# Shaping a minibinder against a RidA family protein

The target, a RidA family protein from an unclassified Haladaptatus, posed a mixed chemical problem. Its site combined a strand offering backbone hydrogen bonds, a hydrophobic helix face, and loops rich in acidic residues. A 68-residue minibinder had to cover the nonpolar surface without stranding polar groups.

Target: MKKTVIAPEESDMDSEIIDTTASSLGVVTHHETYREVTLSGLAWPEDDTAPEQVRTLLGFVQMVFDDILDATLDDITHTTFYVRDDALTPVSRTAIHEVRHEFFSLPHFPASTMVGMSNLALPGALVELQIEATIPEDGWDVETVELPEVAE

Starting binder: GRKEITLRFRLRTVDDDDDEVTDEYVDIEFPPEDKRALIYRAYLAFNNGGDDEEAIERFIEFLRRLAQ

Backbone model:
């Protein structure tokens, strides 16, 4: 079984601040007809609000899928949002949901978890995002299961 | 003037316990102000080794300069 580790490699940045000898963006596990992907938790501290940070993070995830994985956001099966407690408000939750609609659409919305946290590792981060995906070789065959009709 | 930032991603594949390692690289160029170009390096540095408070502050300051 093959495993691919995606890691940063500096090519034209001369910075002594960044040394990522043990870093990985994510791991791909190769199966006969599909790939499984787990990305590192991601954070971006330079937007002022949690919804803006989510938008920036999802834009980055889209780049990873489009340009590195040769895949799409429809391949994402689960999103986990770790949100600082003081940023997890009803208004922010609604705004984050609206941002998610900019990137995901029915019937491919991933399963989702959103939880409050007292701290995140990166100073200034209001949200940390974790992504899990399954990338089938021949694409998805989507089945929609209808719920029973609601009573009169 | 600012120049484009190139992110290089190393895709290291390890196959079936035979100890062989294959490396492939993907280069993506962005304007310096593109937030996508900065997130990958920042987050991985913090998640894999960013326990040194001084190093974290220098790294955040570096990111702010690149994001301008």
């Amino acid at each position: 079984m093959k495993k691919t580790v995606i890691a940063p490699e500096e090519s034209d940045m001369d910075s002594e601040i960044i040394d990522t000898t043990a870093s990985s963006l994510g791991v791909v596990t190769h199966h006969e007809t599909y790939r499984e992907v787990t990305l590192s938790g991601l954070a971006w501290p330079e937007d002022d609000t949690a919804p803006e940070q989510v938008r920036t993070l999802l834009g980055f995830v889209q780049m990873v899928f489009d340009d590195i994985l040769d895949a799409t956001l429809d391949d994402i099966t689960h999103t986990t949002f770790y949100v600082r407690d003081d940023a997890l408000t009803p208004v922010s939750r609604t705004a984050i949901h609206e941002v998610r609609h900019e990137f995901f659409s029915l019937p491919h919305f991933p399963a989702s978890t959103m939880v409050g946290m007292s701290n995140l590792a990166l100073p200034g981060a209001l949200v940390e995002l974790q992504i899990e995906a399954t990338i089938p070789e021949d694409g998805w065959d989507v089945e929609t299961v209808e719920l029973p009709e609601v009573a009169e | 003037g600012r120049k484009e930032i190139t992110l290089r991603f190393r895709l290291r594949t390890v196959d079936d316990d035979d100890d062989e390692v294959t490396d492939e690289y993907v280069d993506i160029e962005f304007p310096p102000e593109d937030k996508r170009a900065l997130i990958y390096r920042a987050y991985l540095a913090f998640n894999n080794g960013g326990d040194d408070e001084e190093a974290i502050e220098r790294f955040i300051e570096f990111l702010r300069r690149l994001a301008q």

All structures and binding effects were evaluated computationally, not measured. In the starting model, the binder's first strand paired with the target's N-terminal strand, while its first helix lay against target W44, F60 and M63. Each step mutated the best design so far, called the template.

## Step 1: I39S and Y43R

Binder I39 packed against target W44, T56, L57 and F60, and Y43 against target S40 and L42. Following both mutations, the binder was predicted to bind about as tightly as the template, which was kept. In a different pose, S39 had no stable contact and R43 lay against the like-charged target R55. The rearrangement may have offset the lost packing.

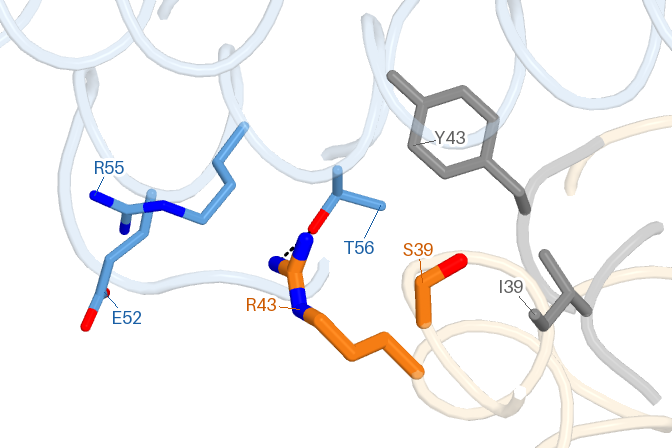
Y43R and I39S near target E52, R55 and T56, with the old binder overlaid on the new pose (old side chains gray, new ones orange, target residues blue). The close-ups each come from a single predicted structure, whose polar contacts are dashed; a bond that most other predictions lack is treated as absent in the text.

## Step 2: G50M

Binder G50, in a loop, had no lasting target contact. No effect on affinity was expected from G50M, and it was set aside. Methionine also found no partner, which probably explained the indifference.

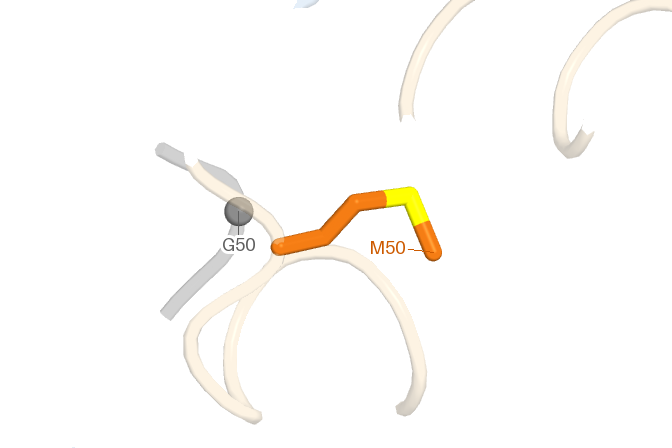
G50M, with the old binder overlaid on the new pose and no target residue close enough to draw.

## Step 3: F9K and Y40L

Binder F9, on the first strand, rested on target I6, L25 and I68, and helical Y40 on target P8 and F60. With F9K and Y40L in place, the target was predicted to be engaged worse than by the template. No reliable pose emerged. Placing a charge in a hydrophobic patch was a plausible cause, though Y40L could have contributed.

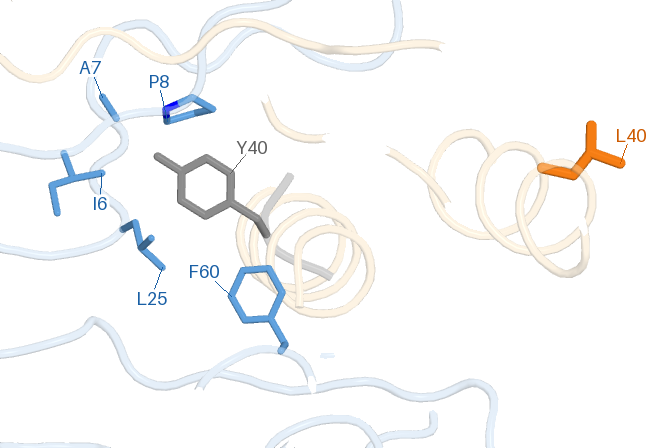
Y40L near target I6, P8, L25 and F60, overlaid on the earlier pose.

## Step 4: F9R and I56R

Besides F9, this step replaced binder I56, which touched target P123 from the second helix. The predicted verdict was worsened binding, again without a trustworthy pose. Both mutations put charge where nonpolar packing had been, so either could have been responsible.

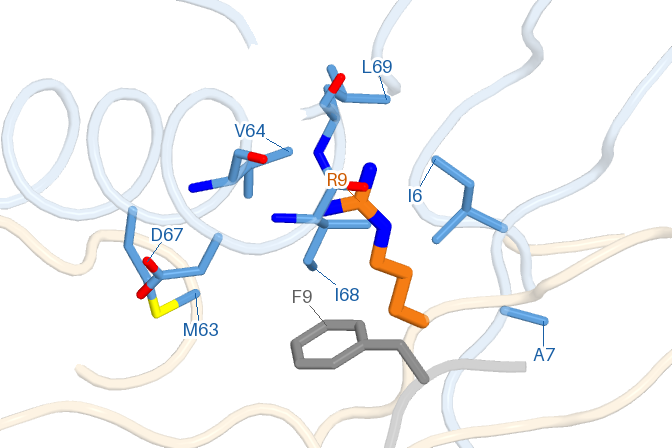
F9R near target I6, M63, D67 and I68, overlaid on the earlier pose.

## Step 5: R10K and D16K

Binder R10 paired its backbone with target A7 and formed a salt bridge with target E9. D16, in a loop, hydrogen-bonded to target M1. With both changed to lysine, the binder was expected to bind about as strongly, so the template stood. K10 preserved arginine's interactions. K16 only grazed target M1, but binder D17 gained a hydrogen bond there, perhaps compensating.

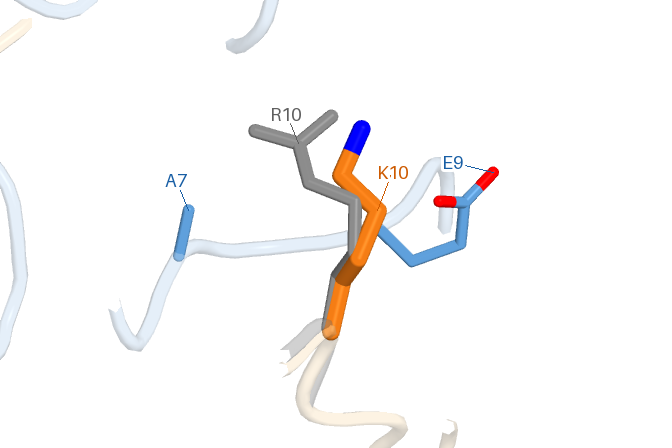
R10K beside target A7 and E9.

## Step 6: L44F

Binder L44, on the first helix, touched target P8. L44F left the predicted grip as it was and was not retained. The ring reached target I18 as well as P8, apparently fitting without adding much.

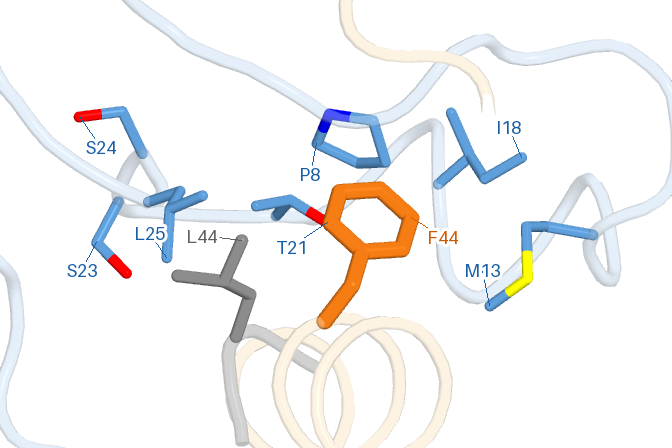
L44F near target P8, M13, I18 and L25.

## Step 7: R58Y and R64Q

On the binder's second helix, R58 had no stable partner, while R64 formed a salt bridge with target E46. Following both mutations, predicted binding was about as tight as the template's. Y58 packed on target I17 and binder Y43 gained a hydrogen bond to target S23, but Q64 lost the bridge. Gains and losses may have cancelled.

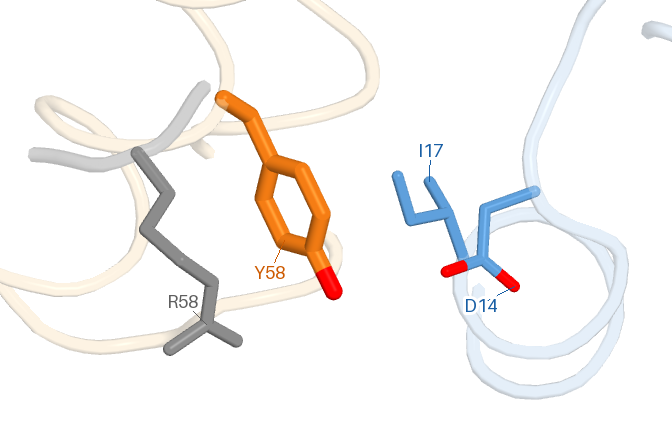
R58Y near target D14 and I17, with the old binder overlaid on the new pose.

## Step 8: I60W and F62L

Binder I60 contacted target L122 and P123, and F62 contacted target I17. The pair had no appreciable effect on computed affinity. W60 lay on target W44, P45 and E46 instead, while the smaller L62 scarcely reached target I17, suggesting an even trade of packing.

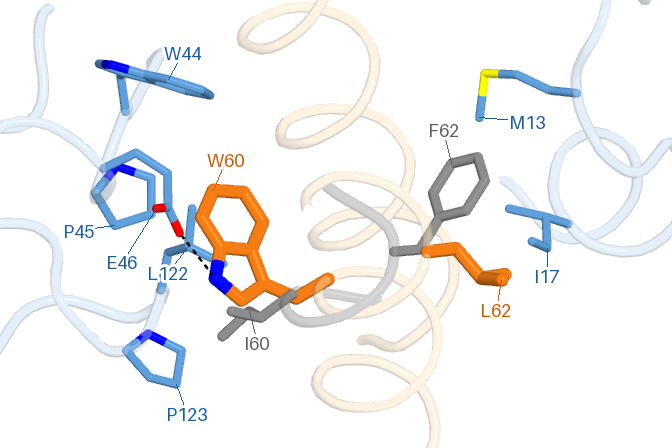
I60W and F62L among target I17, W44, P45, E46, L122 and P123.

## Step 9: D16E and Y43T

Binder D16 held target M1, and Y43 lay on target S40 and L42. With D16E and Y43T in place, modelled engagement matched the template's, so the starting design remained. E16 kept the backbone pairing with target M1 and T43 still touched target L42. The lost contacts were presumably minor.

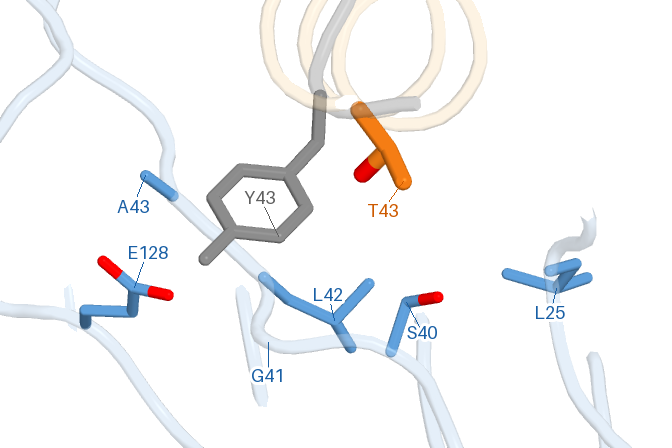
Y43T near target S40, G41, L42 and A43.

## Step 10: V14T and R41Y

Binder V14 paired its backbone with target K3, and helical R41 packed on target M13. The predicted verdict was improved binding, and this variant became the template. T14 kept the pairing, Y41 only brushed target M13, and the salt bridge from binder R10 to target E9 disappeared. These contacts did not explain the gain, and neither mutation was tested alone.

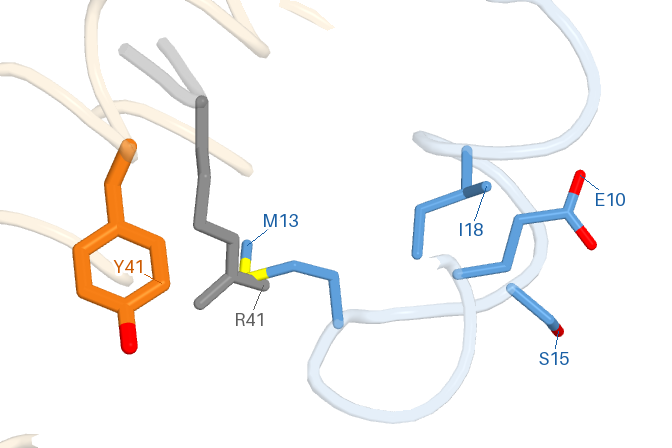
R41Y near target E10, M13, S15 and I18.

## Step 11: Y40K and N47Q

In the new template, binder Y40 touched target P8 and M13, and N47, also on the first helix, hydrogen-bonded to target S23. With Y40K and N47Q, the binder was expected to bind more strongly, and both were carried forward.

The pose shifted. K40 lay on target W44 and T56, while Q47 packed on target L42 and hydrogen-bonded to the backbone of target A43. Binder Y41 now reached the backbone of target G59. Lysine's aliphatic stem can cover an aromatic ring and glutamine reaches farther than asparagine, so the pair may have seated the helix better.

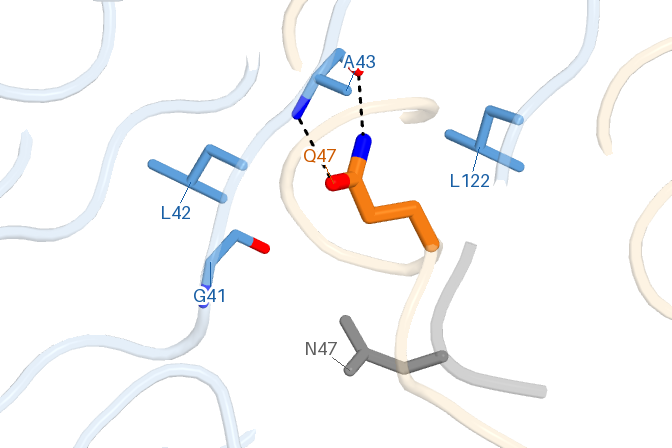
N47Q near target G41, L42, A43 and L122, with the old binder overlaid on the new pose.

## Step 12: F9L and G49I

Binder F9 now contacted target I6, P8, L25, M63 and I68, and the backbone of loop residue G49 bonded to target S23. F9L with G49I greatly loosened the predicted grip and was dropped. L9 no longer reached target L25 or M63, and I49 lost the hydrogen bond. Leucine may have underfilled the patch, or isoleucine may have strained a loop suited to glycine.

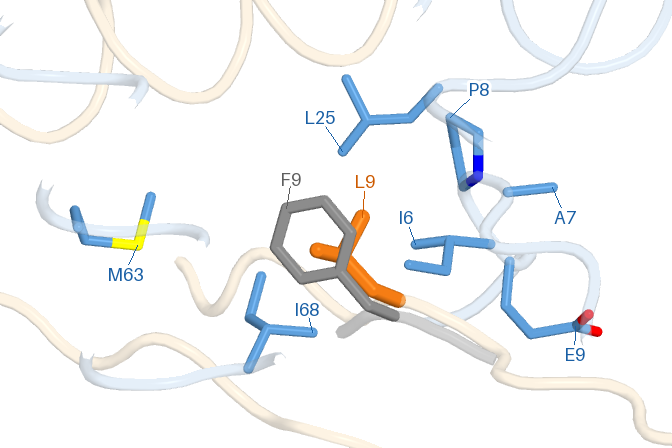
F9L among target I6, P8, L25, M63 and I68.

## Step 13: Y43K

In the shifted pose, binder Y43 packed on target W44, P45 and L122. Following Y43K, the binder was predicted to bind far more tightly, and it became the template. K43 kept contact with target W44 and added a salt bridge to target E46, while binder R10 gained a hydrogen bond to target T20.

Lysine probably suited a spot where an aromatic ring adjoined an acid. Y43R and Y43T had brought no gain, but they came with other mutations and before the shift, and neither reached target E46.

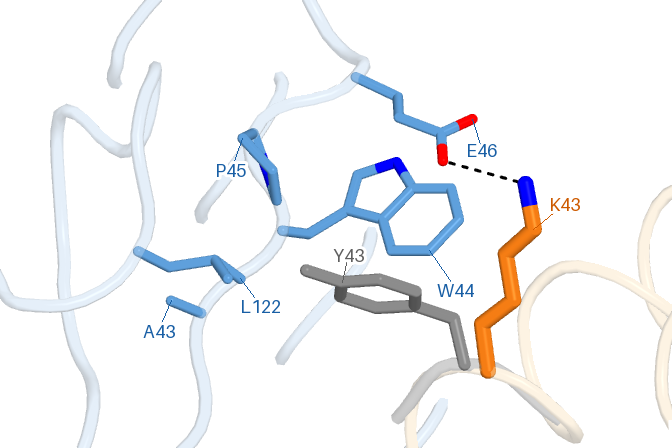
Y43K beside target W44, P45 and E46.

## Step 14: L44I

Binder L44 now sat on target W44 and F60. The expected effect of L44I on affinity was strongly detrimental. I44 kept those contacts and added target L57, but binder T6 lost its bond to target S11, and R10 its links to target E9 and T20. Branching close to the backbone may have nudged the helix and disturbed distant contacts. Phenylalanine, tolerated in the earlier pose, lacks that branch.

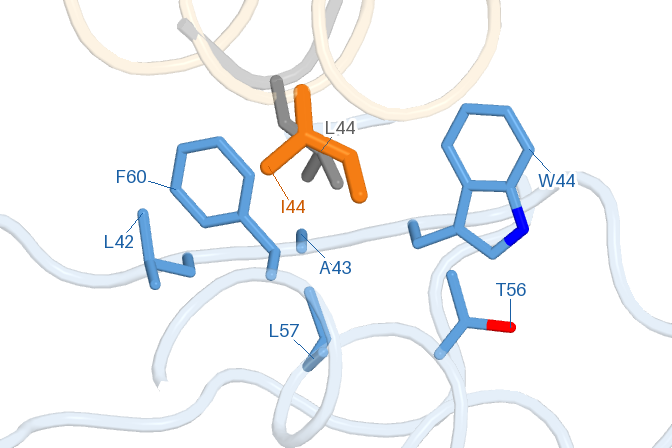
L44I near target W44, L57 and F60.

## Step 15: L44I and G50M

Here L44, on target W44 and F60, changed together with binder G50, which now skimmed target S23. With both mutations in place, predicted engagement was worse than the template's, though less severely than with L44I alone. M50 packed on target M13 and bonded through its backbone to target S23, possibly a partial offset. The same T6 and R10 interactions were missing.

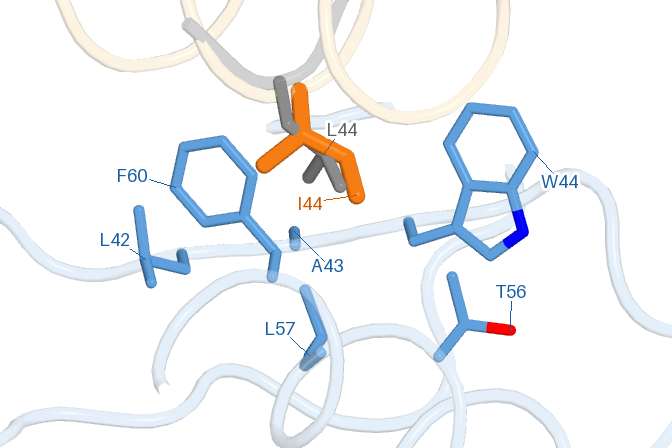
L44I, in the double mutant, near target W44, L57 and F60.

## Step 16: G50M

Binder G50, at the fringe of target S23, was next replaced alone. The computed verdict was worsened binding. M50 hardly touched target T20, and the T6 and R10 interactions were again lost. Neutral in step 2, this mutation probably mattered now because the loop lay against the target.

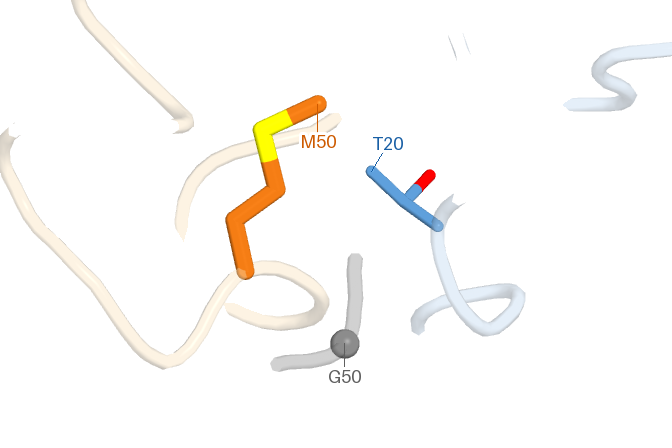
G50M beside target T20.

## Step 17: N48R

Binder loop residue N48 packed on target S40 and hydrogen-bonded to target S23 and the backbone of target G41. With N48R, the binder was expected to bind far less strongly. R48 gained a salt bridge to target E128 but lost the bond to target S23, and binder T6 and Y41 lost contact with target S11 and G59, respectively. The longer side chain probably displaced more than its charge repaid.

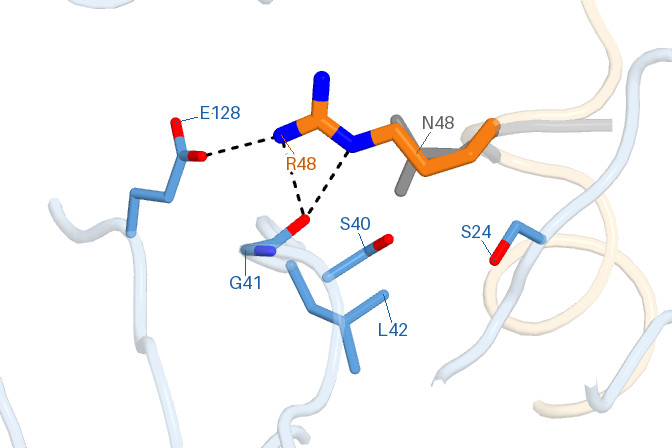
N48R near target S40, G41 and E128.

## The final design

The best design came from step 13 and carried V14T, Y40K, R41Y, Y43K and N47Q. It was predicted to bind far better than the starting binder, with a confidently modelled interface.

Final binder: GRKEITLRFRLRTTDDDDDEVTDEYVDIEFPPEDKRALIKYAKLAFQNGGDDEEAIERFIEFLRRLAQ

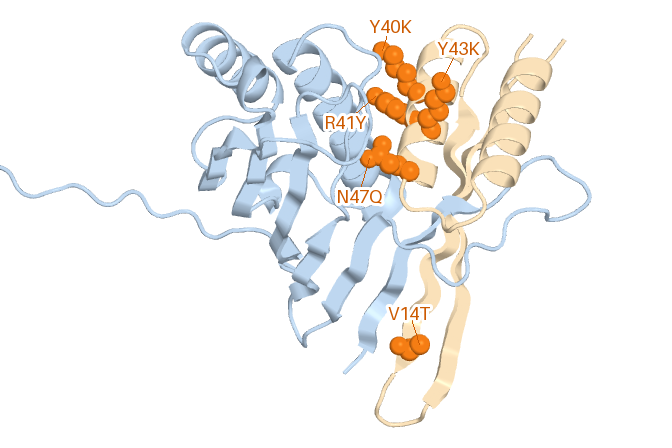
The final complex, with the target pale blue, the binder pale orange and the changed side chains as orange spheres.

## What this target wants from a binder

The predictions favored a binder strand paired along the target's N-terminal strand, with F9 covering the hydrophobic patch around target I6, L25 and I68. Every replacement of F9 fared worse, although each came with a second mutation.

On the binder's first helix, they favored lysine at 43, between target W44 and E46, and leucine at 44, against target W44 and F60. K40 with Q47, and Y41 with T14, were supported only as pairs. In the following loop, they favored a compact hydrogen-bonding N48 and glycine at 50, and possibly at 49.

In the final pose, the things to avoid were isoleucine at 44 and bulky residues in that loop. Such changes were predicted to weaken binding even when they added a local contact, probably because they cost hydrogen bonds elsewhere.